A methionine on a loop is the most distinctive residue of this site, offering a flexible, hydrophobic side chain near a group of aromatic rings and several basic residues. The target is an MmcQ/YjbR family DNA-binding protein from Phenylobacterium, and the binder is a helical miniprotein of 90 residues. All structures and outcomes here are computed, and none has been confirmed by experiment.

Target: MTSDEFRALVLSFPDVEEGFNMASVVFKANGKVVARLLSQTEAMLAGMTYDERELLLESRPEVFRITPHYKDYRGVIARLAPLDSDTCRLLLERRWREAAPKSLVKAFDAAKERDRGSPA

Starting binder: GKVKKIKKKLKKVARVMAKDIKIIKKLQKKGPKTEEDHAEYFEAYDELEFAVKLMDKLRKELKENGGEDDGNDGKYDWDELKKAARKILQ

Predicted structure:
């Protein structure tokens, strides 16, 4: 996926705020980091267990990597070009659910249940 | 002019480097304990790494445009900031 597609996907989740520093673009929900856009080609995805990160690094090393200074932070670097949107959405949604206020997550889940059980 | 604009940017970059060095040293001494501490550490670390590179680029541009590189902006010694930053970023 492209950096513009990544940005649009992260911002599609409720209450995600975009911020900037000199190095990168940061996306936060409820003051917690959901993701960072590190460059036009790489992003950091926050909120992973160390076991999950190890699995991603082993199974998809062409997509996922880590640097020494992120080792103790629960996150992984993803190369955007080989990253598919479905995988990206899954990882972002899980972190967003962890970070966002519980009332907002409940509203999000209620909307999903209406869509599943409410055919026209 | 160009020289004045470059020096203004160098002053801003130096201020950001000093802020990030202070944040990182505080968290190294106390140890980051919360997820927010770790996030603050890594935001400062990434920004500091970028700022060192930007300072090098701006100092080169300063010389290329005929400006004098005194190694400071009156408040911060740029070489001392870079030395402290490189100890952190190694």
């Amino acid at each position: 996926m492209t950096s513009d597609e990544f940005r649009a996907l992260v911002l599609s989740f409720p209450d995600v705020e975009e911020g900037f520093n000199m190095a990168s673009v940061v996306f936060k929900a409820n003051g917690k980091v959901v993701a960072r856009l590190l460059s036009q080609t790489e992003a950091m995805l926050a909120g992973m267990t160390y076991d999950e990160r190890e699995l991603l690094l082993e199974s998809r090393p062409e997509v996922f990597r880590i640097t020494p200074h992120y080792k103790d932070y629960r996150g992984v670097i993803a190369r955007l070009a080989p990253l598919d949107s479905d995988t990206c959405r899954l990882l972002l949604e899980r972190r967003w659910r962890e970070a966002a206020p519980k009332s907002l997550v409940k509203a999000f889940d209620a909307a999903k249940e209406r869509d599943r059980g409410s055919p026209a | 002019g160009k020289v004045k604009k470059i020096k203004k940017k160098l002053k801003k970059v130096a201020r950001v480097m000093a802020k990030d060095i202070k944040i990182i040293k505080k968290l190294q001494k106390k140890g980051p304990k919360t997820e927010e501490d770790h996030a603050e550490y890594f935001e400062a670390y990434d920004e500091l790494e970028f700022a060192v590179k930007l300072m090098d680029k701006l100092r080169k541009e300063l010389k290329e445009n005929g400006g004098e590189d005194d190694g400071n902006d009156g408040k911060y010694d740029w070489d001392e900031l870079k030395k402290a930053a490189r100890k952190i970023l190694q």

The binder initially docks mainly through its second helix. Its E47 and F50, along with V16 from the first helix, meet the methionine, target M22. Binder H38, A39, F42 and Y45 lie against the aromatic group of target H69, Y70 and Y73, while binder E35, E36, E43 and D46 pair with target R95, K32, K28 and R36, respectively. Each round edits the template, meaning the best design so far, and is judged against it.

Round 1 brings E43R+E47R, after which the target is predicted to be bound less well than by the template. Binder E43 had a salt bridge to target K28, and E47 lay against target N21 and M22, hydrogen bonding to the M22 backbone. The variant has no reliable docking position. Turning acids into arginines beside a basic surface plausibly causes repulsion, though this round cannot separate the two edits.

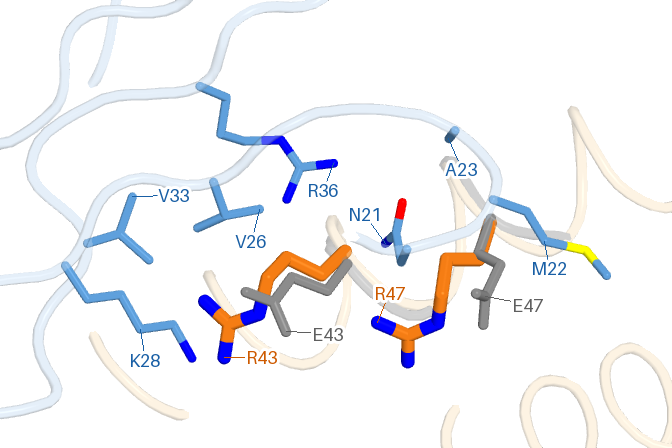
E43R+E47R laid onto the template's pose near target N21, M22, K28 and R36, with old side chains in gray, new ones in orange and target residues in blue. Each close-up shows one of several predicted models, with close polar atoms joined by dashes; a bond that most other predictions lack is treated as absent in the text.

Round 2 sets F42V against the template, and predicted binding is far better. The valine touches target H69, Y70 and Y73, just as the phenylalanine did. Elsewhere, binder H38 gains a hydrogen bond to the backbone of target D72, and binder D46 now rests against target R36. A compact hydrophobic side chain probably lets the helix settle more snugly against the rings. F42V enters the template.

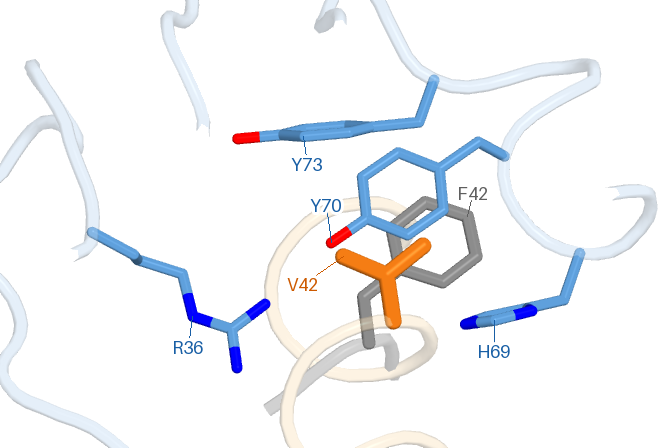
F42V beside target H69, Y70 and Y73.

Round 3 is H38Q+V42A, which, relative to the template, seems to disfavor complex formation strongly in the prediction. The edits replace the histidine that contacted target D72 and Y73 and trim the valine among the aromatic rings. No convincing complex emerges, and either substitution could be responsible.

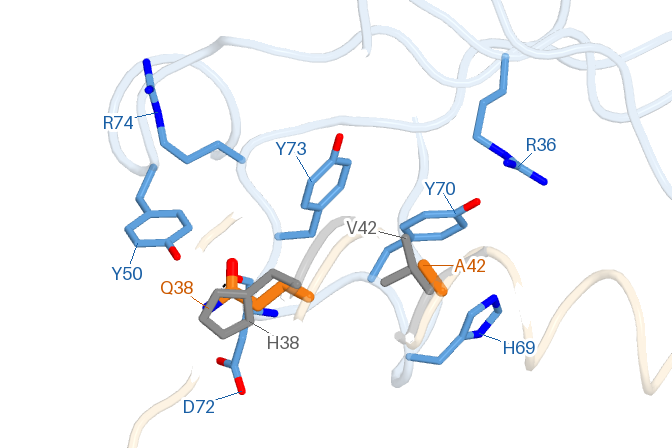
H38Q+V42A near target H69, Y70, D72 and Y73.

With E47G in round 4, the binder is predicted to hold the target much less firmly. The template's glutamate lies along target N21, M22 and A23 and hydrogen bonds to the M22 backbone, whereas the variant's placement is uncertain. Glycine leaves no side chain to grip this loop and may also loosen the helix.

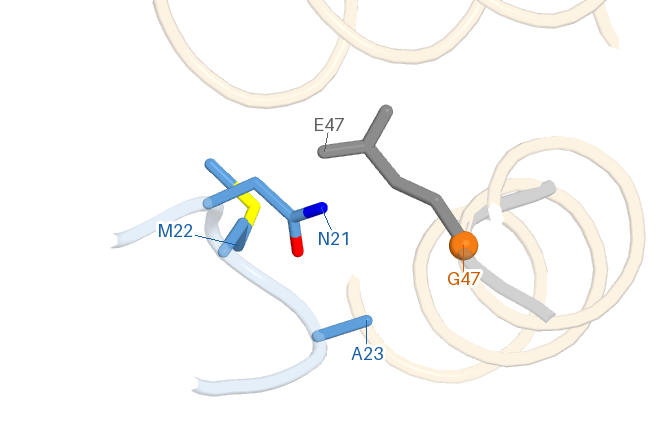
E47G at the target loop region of N21, M22 and A23.

Introduced into the template in round 5, E43D produces a large loss in predicted binding. In this template, binder E43 only grazes target N21, V26 and R36. The aspartate hydrogen bonds to N21 and presses against R36 in a salt bridge, while binder D46 stops packing against that arginine. Competition between the aspartates is possible, but the contacts do not clearly explain so large a loss. New polar contacts alone are a poor guide to improvement.

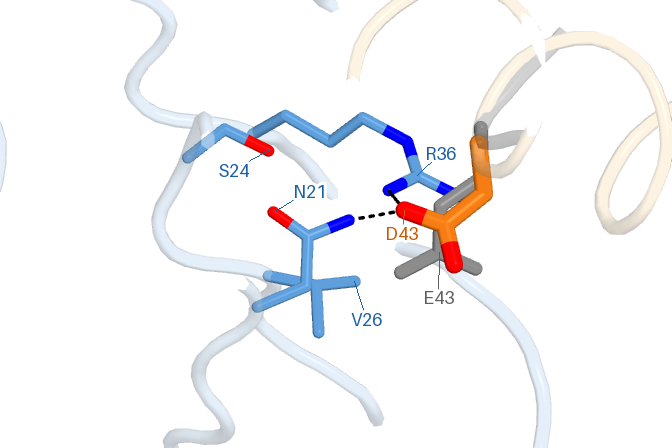
E43D among target N21, V26 and R36.

In round 6, E47P greatly weakens predicted binding. Proline cannot reproduce the glutamate's hydrogen bond to the backbone of target M22, and the variant does not dock convincingly. Proline also tends to distort a helix, so the cost may combine a lost contact with damage to the main binding surface.

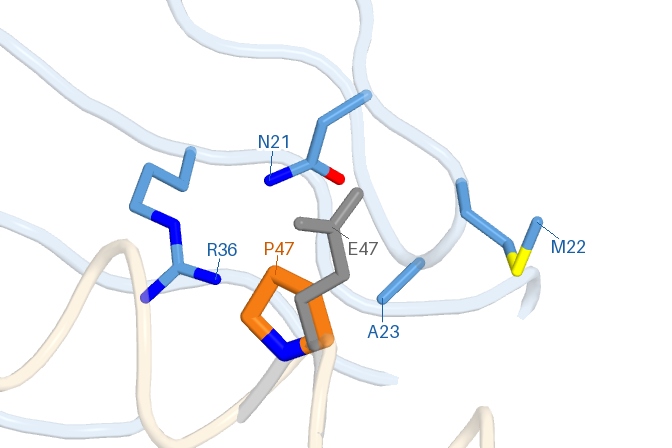
E47P laid onto the template's pose near target N21, M22 and A23.

Following H38A+E43I in round 7, the target is expected to be bound better than by the template. The alanine at binder position 38 gives up the histidine's contacts with target D72 but still touches Y73. The isoleucine packs against target V26 and R36, which the glutamate had only brushed. A hydrophobic side chain plausibly suits the valine and the carbon stem of the arginine, although neither edit can be credited alone. Both are carried forward.

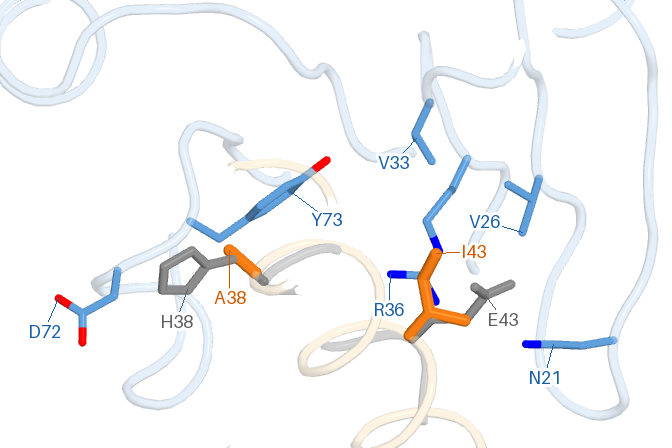
H38A+E43I with target V26, R36, D72 and Y73.

Round 8 compares A39D+Y45F with the template, and predicted binding is about the same. Binder D39 keeps the alanine's contact with target Y73, hydrogen bonds to it and also touches V33. Binder F45 rests on target H69 as the tyrosine did, suggesting that the ring supplies this contact without needing the hydroxyl. The edits may each be neutral or may offset each other, and neither is kept.

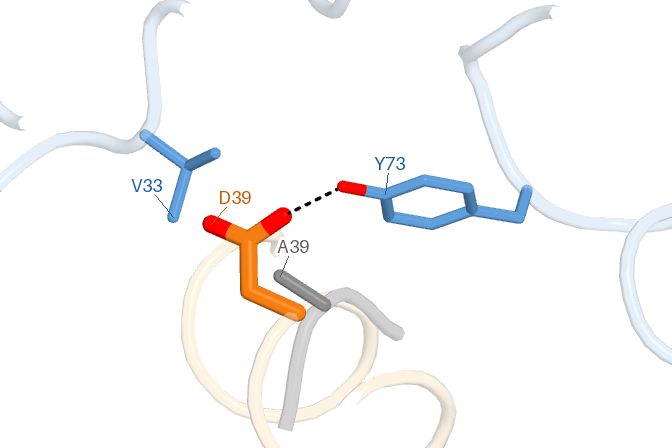
A39D next to target V33 and Y73.

Round 9 takes E47R alone, and relative to the template it appears strongly unfavorable to the modelled complex. The glutamate's fit along target N21, M22 and A23 gives way to an uncertain placement. Arginine is long and suits a helix, so its result, alongside those of glycine and proline, points to a need for the glutamate itself, probably as an acceptor for the backbone hydrogen bond.

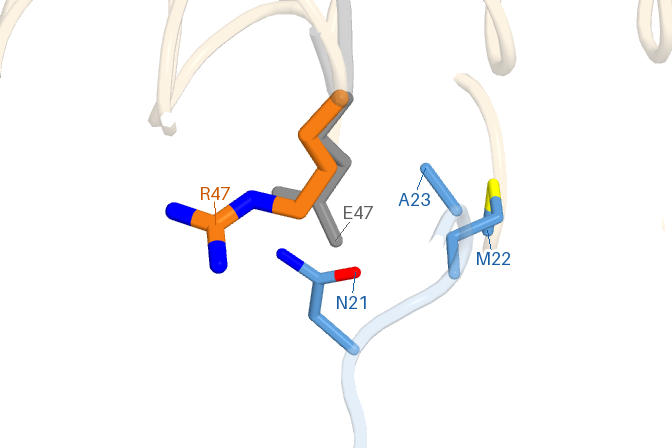
E47R laid onto the template's pose beside target N21, M22 and A23.

With I43R in round 10, the binder's predicted hold on the target is much less firm. The isoleucine sat against target V26 and R36, and no dependable pose is found for its replacement. Arginine would put a bulky positive group beside R36, likely adding repulsion to the loss of hydrophobic packing.

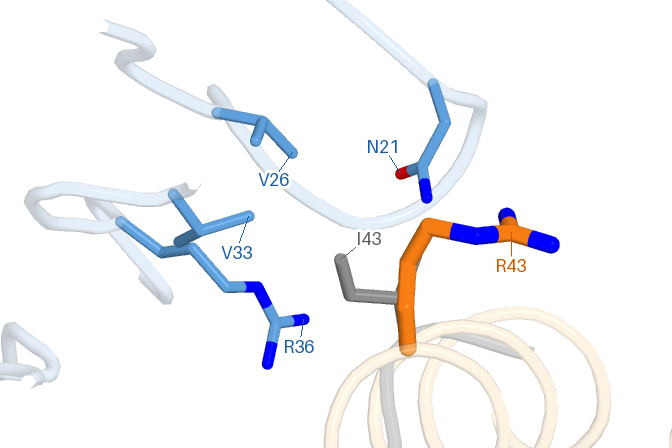
I43R laid onto the template's pose near target V26 and R36.

Introduced in round 11, V42A+W78Y produces a steep drop in predicted binding. Binder V42 nestled against target H69, Y70 and Y73, while W78, in the binder's third helix, had no consistent contact with the target. The variant's docking is unresolved. The valine edit is the more direct suspect, but replacing the tryptophan could affect the binder's own fold.

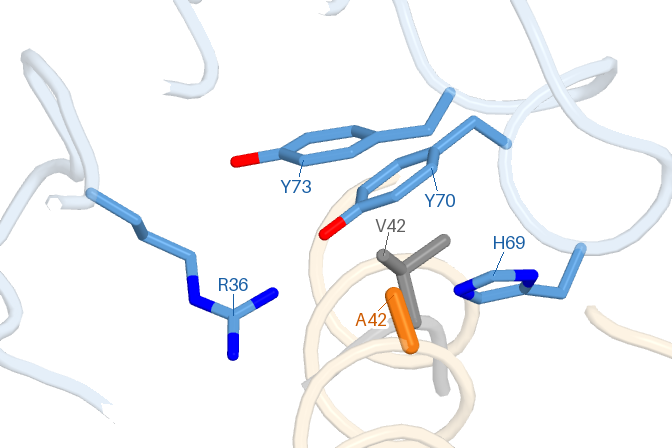
V42A facing target H69, Y70 and Y73.

In round 12, D46Q sharply weakens predicted binding. The binder's aspartate formed a salt bridge with target R36 and hydrogen bonds with H69 and Y70, and the glutamine variant cannot be placed with confidence. Glutamine can still hydrogen bond, but it is neutral and longer, which suggests that this spot depends on the charge or short reach of aspartate.

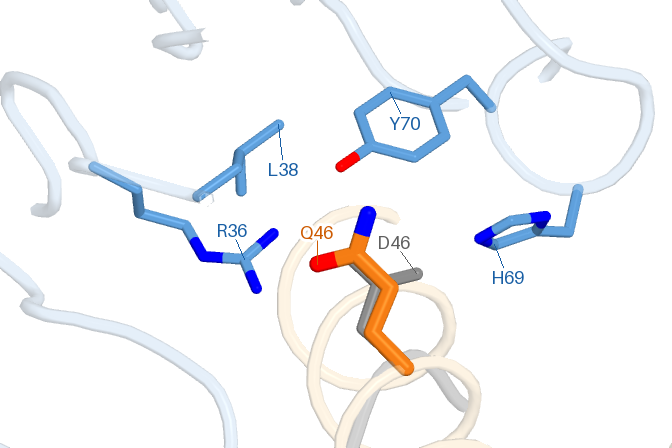
D46Q laid onto the template's pose among target R36, H69 and Y70.

Following V42A alone in round 13, the target is predicted to be bound far worse than by the template. With the valine's branches removed from target H69, Y70 and Y73, no reliable complex forms in the model. This edit could by itself account for rounds 3 and 11, so those say little about H38Q or W78Y. Position 42 seems to have a narrow size preference, with phenylalanine too bulky and alanine too small.

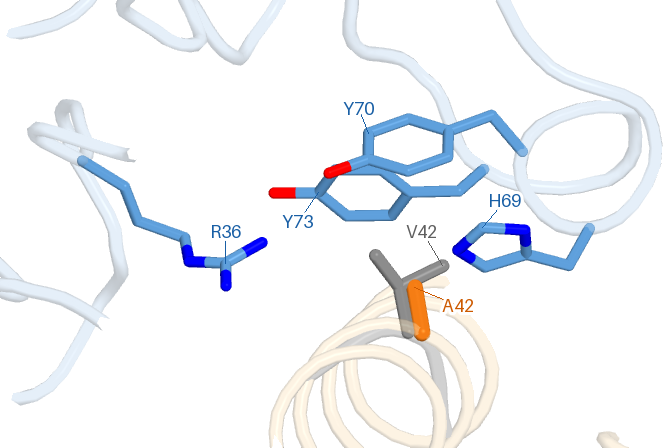
V42A laid onto the template's pose against target H69, Y70 and Y73.

Round 14 weighs A38M+D46L against the template, and the predicted result is far worse. Methionine adds bulk where the binder's alanine touched target Y73, and leucine removes the polar links to target R36, H69 and Y70. The variant lacks a trustworthy pose. Given D46Q, losing the aspartate is a likely cause, and the methionine's share is unknown.

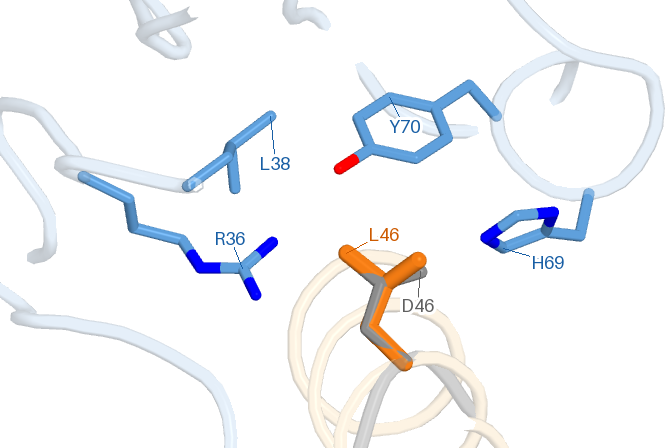
D46L laid onto the template's pose near target R36, H69 and Y70.

Round 15 is V42N, which, relative to the template, seems to disfavor the modelled complex heavily. Asparagine is close to valine in size, yet the variant finds no secure position against target H69, Y70 and Y73. Size alone therefore appears insufficient, perhaps because burying a polar amide among these rings costs more than it returns.

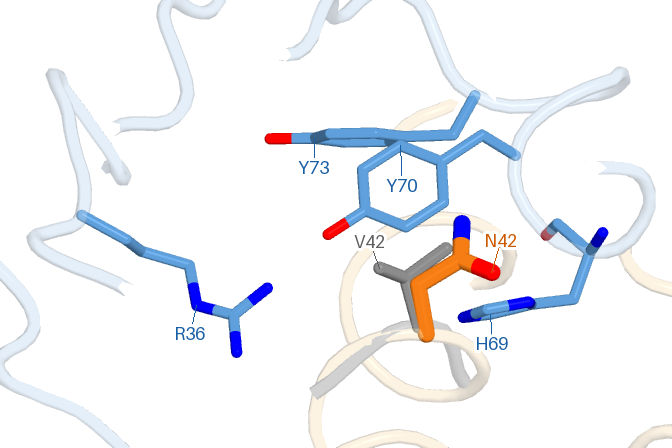
V42N laid onto the template's pose beside target H69, Y70 and Y73.

With E36D in round 16, the binder is predicted to hold the target more firmly. The template's glutamate makes only glancing contact with target K32, whereas the aspartate forms a salt bridge with it. Binder E35 also comes to rest against target R74, and binder D46 loses its hydrogen bond to target Y70. The shorter, less flexible acid may present its charge to the lysine more steadily. E36D joins the template.

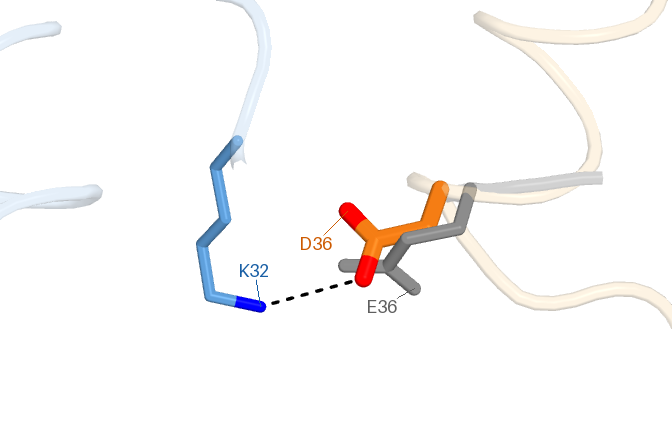
E36D with target K32.

Introduced into the template in round 17, A38V produces a large loss in predicted binding. The valine touches target Y73 as the alanine did. Binder D46 regains its hydrogen bond to target Y70, but binder A39 loses contact with target V33. Branching close to the backbone may shift or strain the helix here, although these small contact changes do not explain the size of the loss.

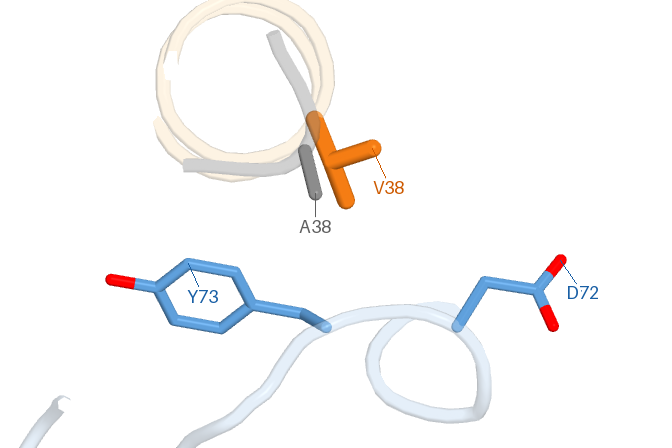
A38V near target D72 and Y73.

The best design overall is the template from round 16, carrying E36D+H38A+F42V+E43I. It has a confidently modelled interface and is predicted to bind far better than the starting design.

Final binder: GKVKKIKKKLKKVARVMAKDIKIIKKLQKKGPKTEDDAAEYVIAYDELEFAVKLMDKLRKELKENGGEDDGNDGKYDWDELKKAARKILQ

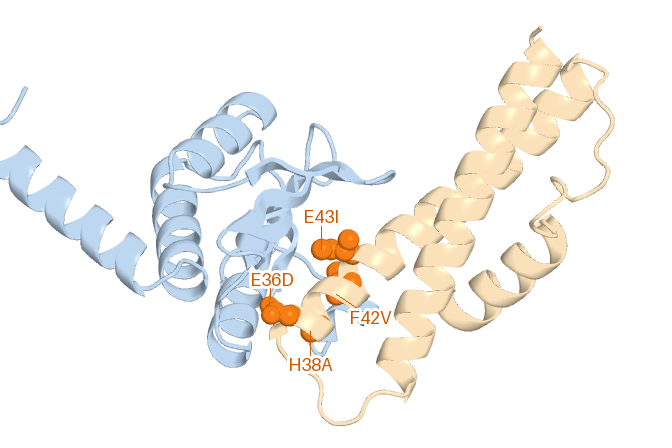
The whole final complex, with the target in pale blue, the binder in pale orange and side chains that differ from the start as orange spheres.

For this target, the predictions favor a helix that combines compact hydrophobic side chains with precisely placed acids. Binder position 42 does best with valine against target H69, Y70 and Y73, ahead of a large ring, a lone methyl or a polar amide. Position 46 favors aspartate, pairing with target R36 and hydrogen bonding to H69. Position 47 favors glutamate, reaching the backbone of target M22. Binder V13, V16, F50 and L54 provide hydrophobic cover for that methionine, though none of them is tested by an edit.

Around this center, the predictions favor isoleucine at binder position 43, against target V26 and R36, together with alanine at 38, against target Y73. Aspartate at binder position 36 suits target K32, and binder E35 ends up paired with target R74. Positions 39 and 45 look more forgiving, on the evidence of one combined edit. The changes to avoid are arginine or aspartate at 43, valine at 38, neutral replacements for the aspartate at 46, and glycine, proline or arginine at 47.